# Side-chain edits in a minibinder against a GNAT acetyltransferase

Our target was a GNAT family N-acetyltransferase from Actinomycetes: MTNGDQNNDGHGSTVVDAPDHNRYEIHVDGQRAGFAAYIDADNQRIFHHTVVDDQYSGRGLAGELVTAALSRTRDAGKRIVPVCSYVAKFVEKHHEFDDVVDPVTPAALEIAGAENK

We began with this 76-residue minibinder: SNADEEDDNLLSLDEMDRLITLFARMFAIMKAMKKEGERNPELREKYERVFEAYGPEYLAQYEKLKAKRAARLAAQ

Predicted starting complex, target first:
């Protein structure tokens, strides 16, 4: 069986808003491959947990997910608080969000910690 | 997370330095909150929960980035 001629780069990944679960999800071929979870407080969106399932690792999905999540957060007029270590590293490398990133404070950590128990 | 290791390999020395400083500061905030909780019973359980949720991860990131930076400098 030959490797398929996949001229279209239809990797099948899509980032969807899941506000009822307070997260952005990335889906591959109809399956949730990962998510970026948040809590809104005032005008801040506190990103506290980012996951991409191991079976999808190495495909750039976490970067695609977080790029979309932060872009949509900014478009919604909210500020970004990067409690999650992945998002903290992401915004250090990708400076297009600098004007809407807020520092991690004890107050943000209290809010994020209450959600994670 | 497991995905972080590949991204860490793409960081410049400057980016590593700034992240090392950031995670050290985040861990210092965690230590200060825990210390305040030891002196304030109303906050003790809450601040212990915060420390359990994020303290070990911030410290692990700090130590991992320091080691990676040292290894990259040794390879120059």
């Amino acid at each position: 069986m030959t490797n398929g001629d996949q001229n279209n780069d239809g990797h099948g990944s899509t980032v969807v808003d899941a506000p009822d679960h307070n997260r952005y999800e990335i889906h591959v071929d109809g399956q949730r491959a990962g998510f970026a979870a948040y809590i809104d407080a005032d005008n801040q969106r506190i990103f506290h947990h980012t996951v991409v399932d191991d079976q999808y690792s190495g495909r750039g999905l976490a970067g695609e997910l977080v790029t979309a999540a932060l872009s949509r957060t900014r478009d919604a007029g909210k500020r970004i608080v990067p409690v999650c270590s992945y998002v903290a590293k992401f915004v250090e490398k990708h400076h297009e969000f600098d004007d809407v990133v807020d520092p991690v404070t004890p107050a943000a950590l209290e809010i994020a910690g209450a959600e994670n128990k | 997370s497991n995905a972080d290791e590949e991204d860490d390999n793409l960081l410049s020395l400057d980016e590593m330095d700034r992240l090392i400083t950031l995670f050290a500061r985040m861990f210092a905030i965690m230590k200060a909150m825990k210390k305040e909780g030891e002196r304030n019973p109303e906050l003790r359980e809450k601040y212990e929960r915060v420390f359990e949720a994020y303290g070990p991860e911030y410290l692990a990131q700090y130590e991992k980035l320091k080691a990676k930076r040292a290894a990259r400098l040794a390879a120059q």

Let's look first at the site. One helical stretch of the target presented S85, K89, E92 and K93, and another ran from P106 through L109 and E110 to N116, with V83 and V104 in nearby loops. The binder laid its second and third helices across both stretches, while its first helix reached K89 and K93.

Every structure and outcome here was predicted, and none rests on a binding measurement. Each candidate was compared with its parent, the best design up to that point.

## F23R

We start in binder helix 2, where F23, which rested against the target's S85 and K89, became arginine. The edit was predicted to be very damaging. No reliable pose emerged, probably because a positive charge replaced an aromatic surface beside the positive K89.

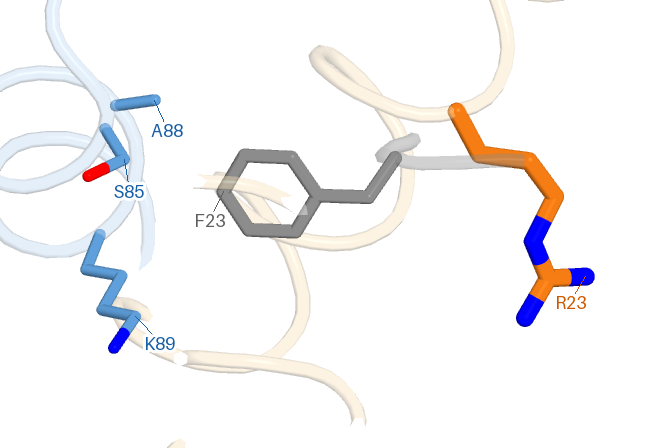
F23R laid onto the parent's pose, with the old side chain gray, the new one orange, and target residues S85, A88 and K89 blue. Each close-up shows one of several predicted models, with close polar atoms joined by dashes; some don't hold up in repeat predictions, and the text doesn't count them.

## Q61N

In binder helix 3, Q61 touched the target's S85 and K89 and hydrogen-bonded to the lysine. Shortening it to asparagine was expected to make little difference. N61 bonded to S85 instead, and the pose shifted. Gains elsewhere, such as binder L11 against target K93, may have offset the lost contacts.

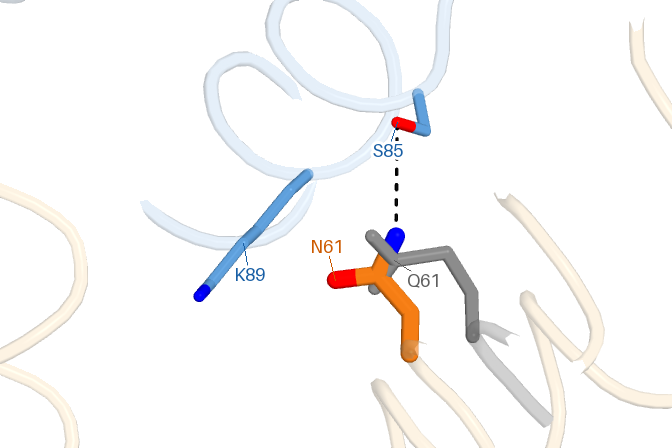
Q61N beside target S85 and K89.

## M33V

M33, in binder helix 2, lay against the target's P106 and L109, and this candidate made it valine. That was expected to hurt badly. The binder could no longer be placed with confidence, suggesting that a short, branched side chain lacked the reach needed here.

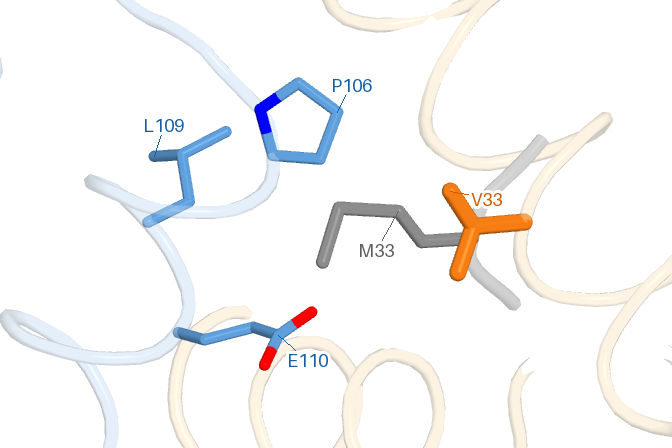
M33V laid onto the parent's pose, near target P106, L109 and E110.

## F23H

Back at binder F23, histidine replaced the ring that lay over target S85 and K89. This was predicted to be highly damaging. H23 only grazed S85, the pose moved, and binder L10, E15 and M30 lost contacts. Taken with arginine, the result suggests that this position needed a nonpolar surface, which a polar ring could not supply.

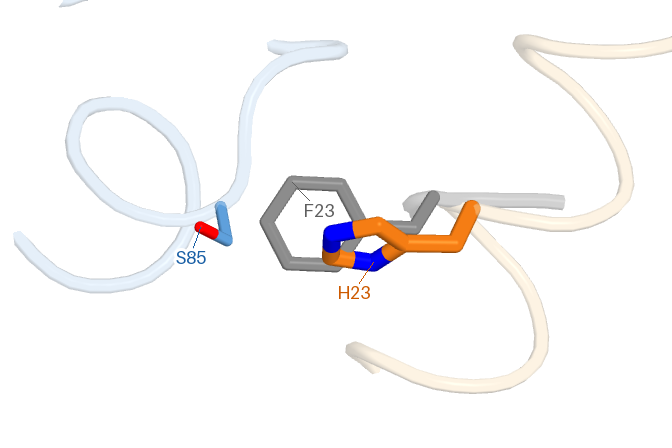
F23H near target S85, with the parent laid onto the new pose.

## L19Y

One turn earlier, binder L19 sat against the target's K89 and E92, and here it became tyrosine. The prediction was that this would hurt severely. No dependable pose remained to inspect, but the larger, rigid ring may not have fitted between those long side chains.

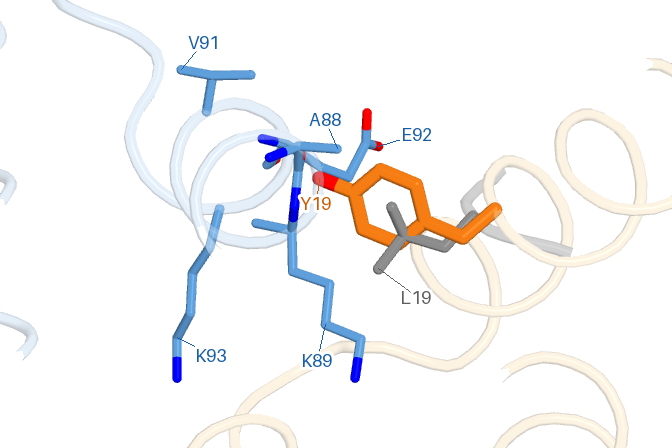
L19Y laid onto the parent's pose, among target A88, K89, V91, E92 and K93.

## M26S

Next, serine replaced M26, which leaned from binder helix 2 onto the target's V104. The edit was predicted to be tolerated, without displacing the parent. S26 hardly reached V104, and a few helix 3 contacts lapsed, so methionine's bulk was apparently dispensable.

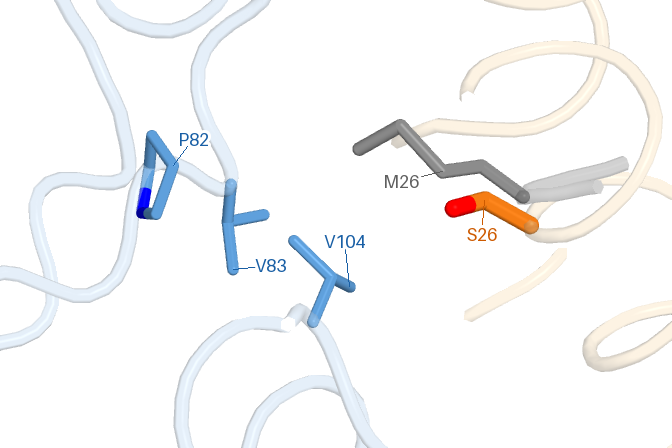
M26S with target P82, V83 and V104.

## R18S

R18, in binder helix 2, lay along the target's E92 and formed a salt bridge with it. Cutting it back to serine was expected to hurt greatly. S18 held no stable contact, the binder shifted, and even the distant bridge from binder K46 to target E110 was lost. In this parent, the arginine seemed to help hold the pose.

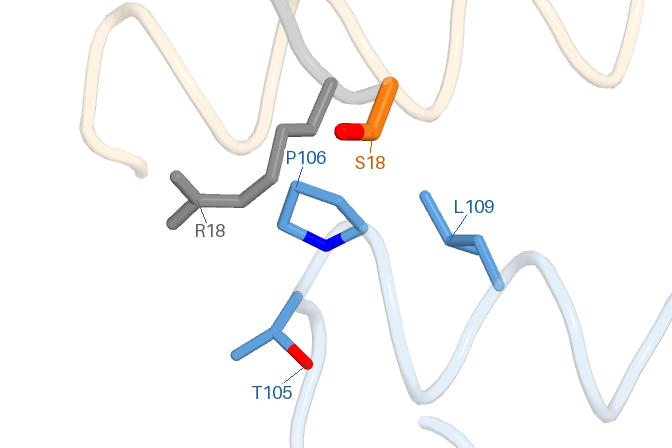
R18S with target T105, P106 and L109, the parent laid onto the new pose.

## V50Y

On binder helix 3, V50 pressed against the target's L109. Tyrosine in its place was predicted to be severely damaging. The candidate had no convincing pose, plausibly because a space suited to valine could not hold a large ring.

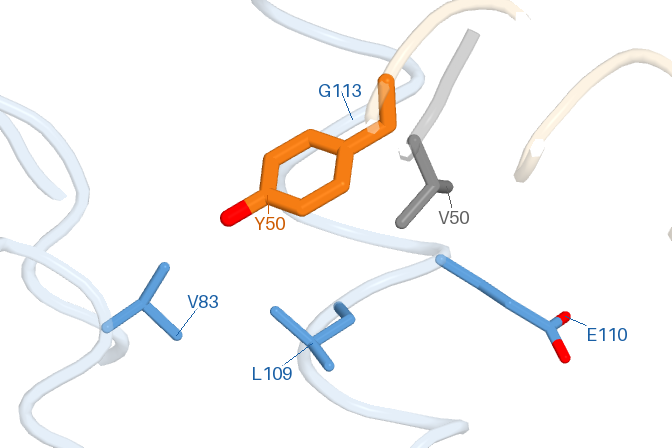
V50Y laid onto the parent's pose, near target V83, L109, E110 and G113.

## M26N

We return to binder M26, the neighbor of target V104, this time with asparagine. The edit was expected to help, and this candidate became the parent. N26 kept the V104 contact, although binder Y58 left target L109. Asparagine may have suited this loop by being more compact and polar than methionine while reaching farther than serine.

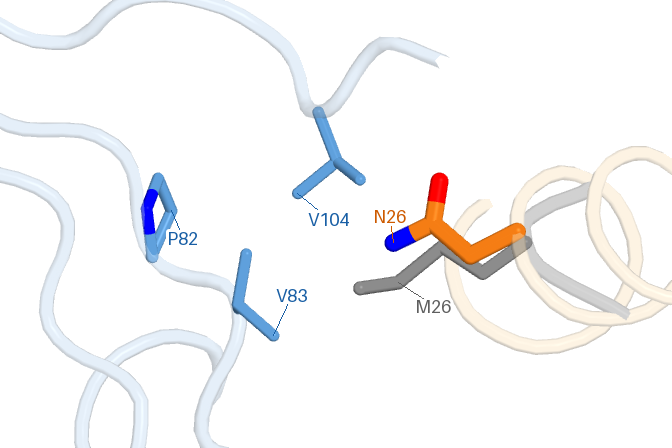
M26N beside target P82, V83 and V104.

## R49M

In the new parent, R49 of binder helix 3 touched the target's G113 and N116. A change to methionine was predicted to be neutral and was not kept. M49 lay against target K117 instead, so the positive charge probably mattered little at this edge.

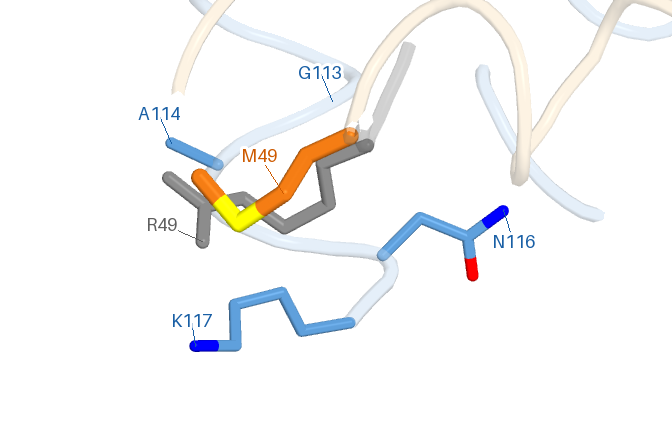
R49M with target G113, A114, N116 and K117.

## E57D

Farther along that helix, binder E57 hydrogen-bonded to target S85, and it was shortened to aspartate. This was expected neither to help nor to hurt, and the parent stayed. D57 still bonded to S85, which likely explains the result.

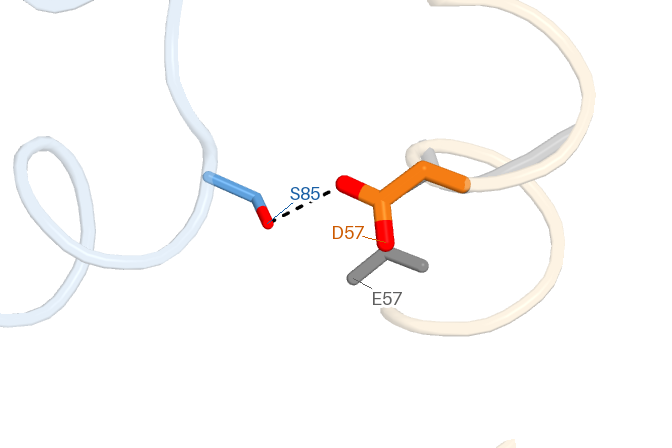
E57D next to target S85.

## R18S with M26N in place

Serine again replaced binder R18, which still formed its salt bridge with target E92. This time the edit was predicted to be tolerated, though it was not carried forward. S18 touched E92 and hydrogen-bonded to it. The two parents differed only at position 26, so N26 may have made the pose less dependent on the bridge.

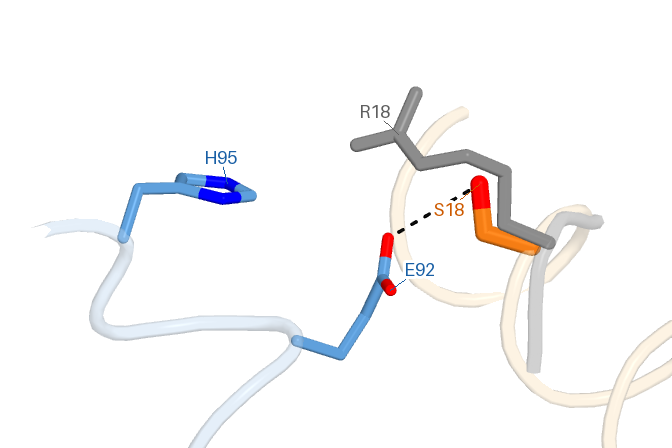
R18S near target E92 and H95.

## M30V

M30, in binder helix 2, rested on the target's L109 and was changed to valine. Predicted to be advantageous, the edit joined M26N in the parent. V30 still met L109, and binder Y54 now did too, while binder K46 lost its packing against target E110. Perhaps the smaller side chain let the helices close more snugly around the leucine.

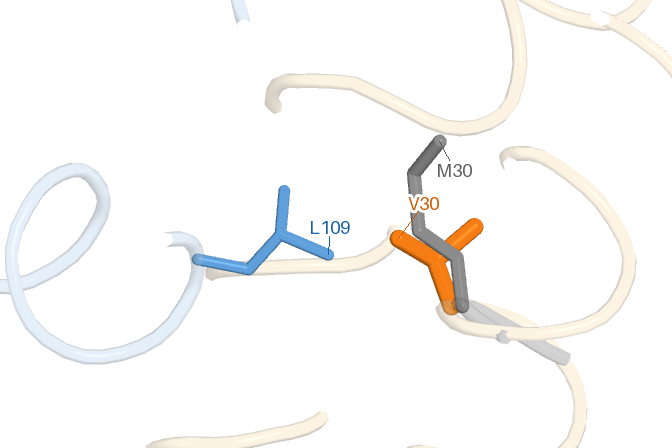
M30V against target L109.

## R18S with M26N and M30V in place

Binder R18, still paired with target E92, became serine in this parent as well. Little change was expected, and arginine was retained. S18 again touched and hydrogen-bonded to E92, which was apparently enough in this background.

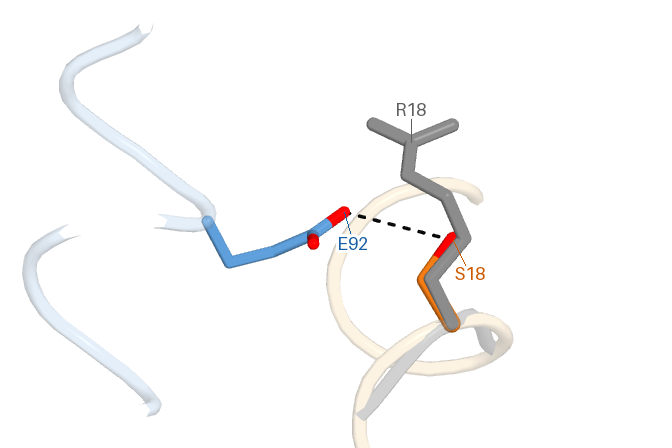
R18S beside target E92.

## D7L

Now we move to binder helix 1, where D7 only brushed the target's Y86. Replacing it with leucine was expected to help, and the edit was carried forward. L7 nestled against target Y86, K89 and F90, while binder N2 gained a hydrogen bond to target S57 and binder L10 settled against target K93. The likely reason is that aromatic rings and a lysine's hydrocarbon stem offered a surface that leucine could cover without burying a charge.

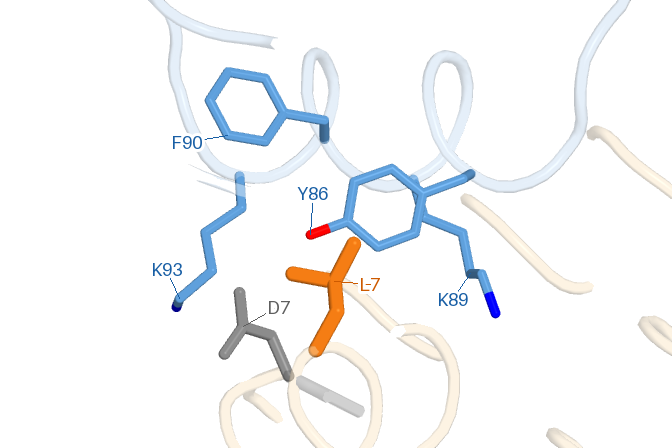
D7L among target Y86, K89, F90 and K93.

## Q61E

Binder Q61, which touched target S85 and hydrogen-bonded to K89, became glutamate. The edit was predicted to be tolerated, leaving the parent in place. E61 formed a salt bridge with K89 and a hydrogen bond to S85. The cost of stripping water from the charges may have cancelled those gains.

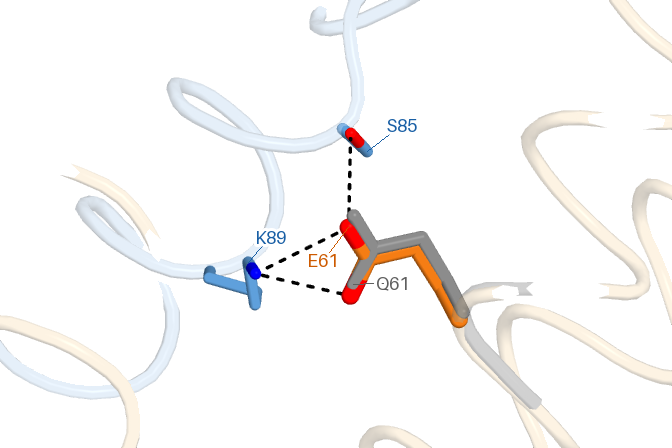
Q61E with target S85 and K89.

## N2K

Near the binder's N terminus, N2 touched and hydrogen-bonded to the target's S57. Lysine there was expected to have little effect and was not adopted. K2 lay against target D54 and S57, with a backbone hydrogen bond to D54, which looked like an even trade.

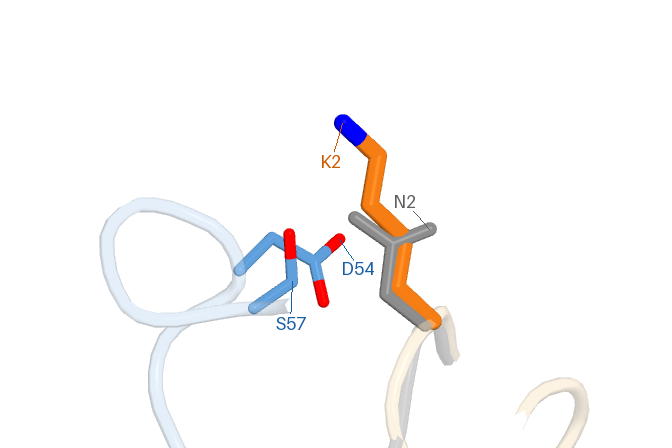
N2K near target D54 and S57.

## K46R

K46, in binder helix 3, formed a salt bridge with target E110, and this candidate made it arginine. The swap was predicted to be neutral, so lysine stayed. R46 scarcely met E110, while binder Y58 regained target L109. Either that contact compensated, or the bridge may have contributed little.

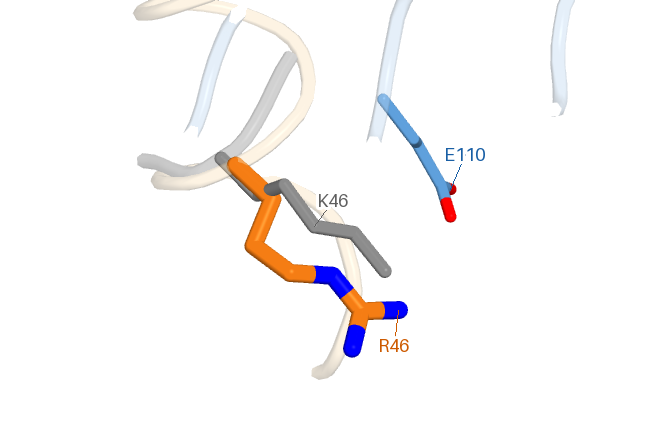
K46R beside target E110.

## L7I

Isoleucine replaced binder L7, which sat against target Y86, K89 and F90. This was predicted to be tolerated, and the parent kept its leucine. I7 met the same residues, suggesting that nonpolar character mattered more than the exact branching.

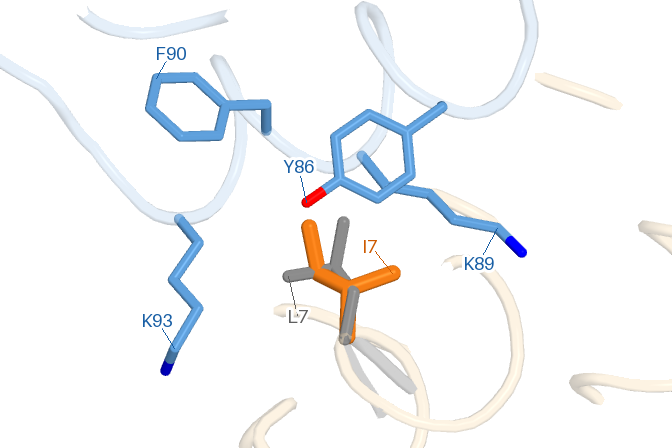
L7I among target Y86, K89, F90 and K93.

## D7L, M26N and M30V together

The best design of the series carried these three edits: SNADEELDNLLSLDEMDRLITLFARNFAIVKAMKKEGERNPELREKYERVFEAYGPEYLAQYEKLKAKRAARLAAQ

Its interface was modelled with confidence, and relative to the start the combination was predicted to be strongly advantageous.

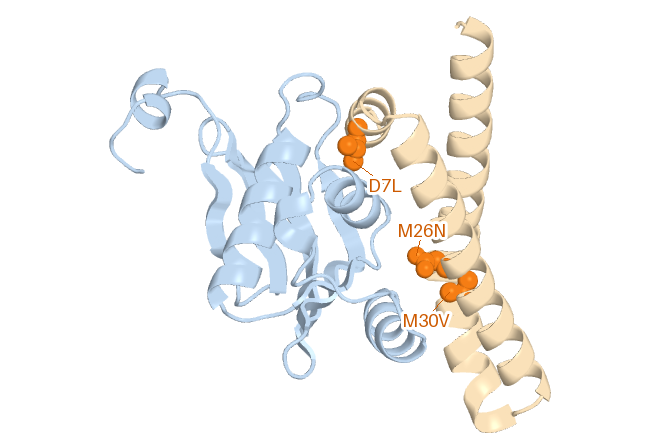
The whole final complex, with the target pale blue, the binder pale orange, and the side chains changed by D7L, M26N and M30V as orange spheres.

So what did this target want from a binder? Along the target helix from S85 to K93, the predictions favored nonpolar packing despite the surrounding charges: leucine or isoleucine at binder position 7, leucine at 19 and phenylalanine at 23. They argued against tyrosine at 19 and against arginine or histidine at 23.

Around the target's P106 and L109, they favored nonpolar side chains of particular sizes, with valine at binder positions 30 and 50 and the longer methionine at 33. Notice that the same methionine-to-valine edit was expected to help at 30 and to hurt badly at 33, while tyrosine at 50 was also strongly disfavored. Beside target V104, asparagine was preferred at binder position 26.

The binder's polar positions 2, 46, 49, 57 and 61 accepted the edits tried, but even an added salt bridge brought no predicted gain. Binder R18 was dispensable only in parents carrying N26, so the predictions favored keeping its bridge to target E92 unless the rest of the interface could hold the pose without it.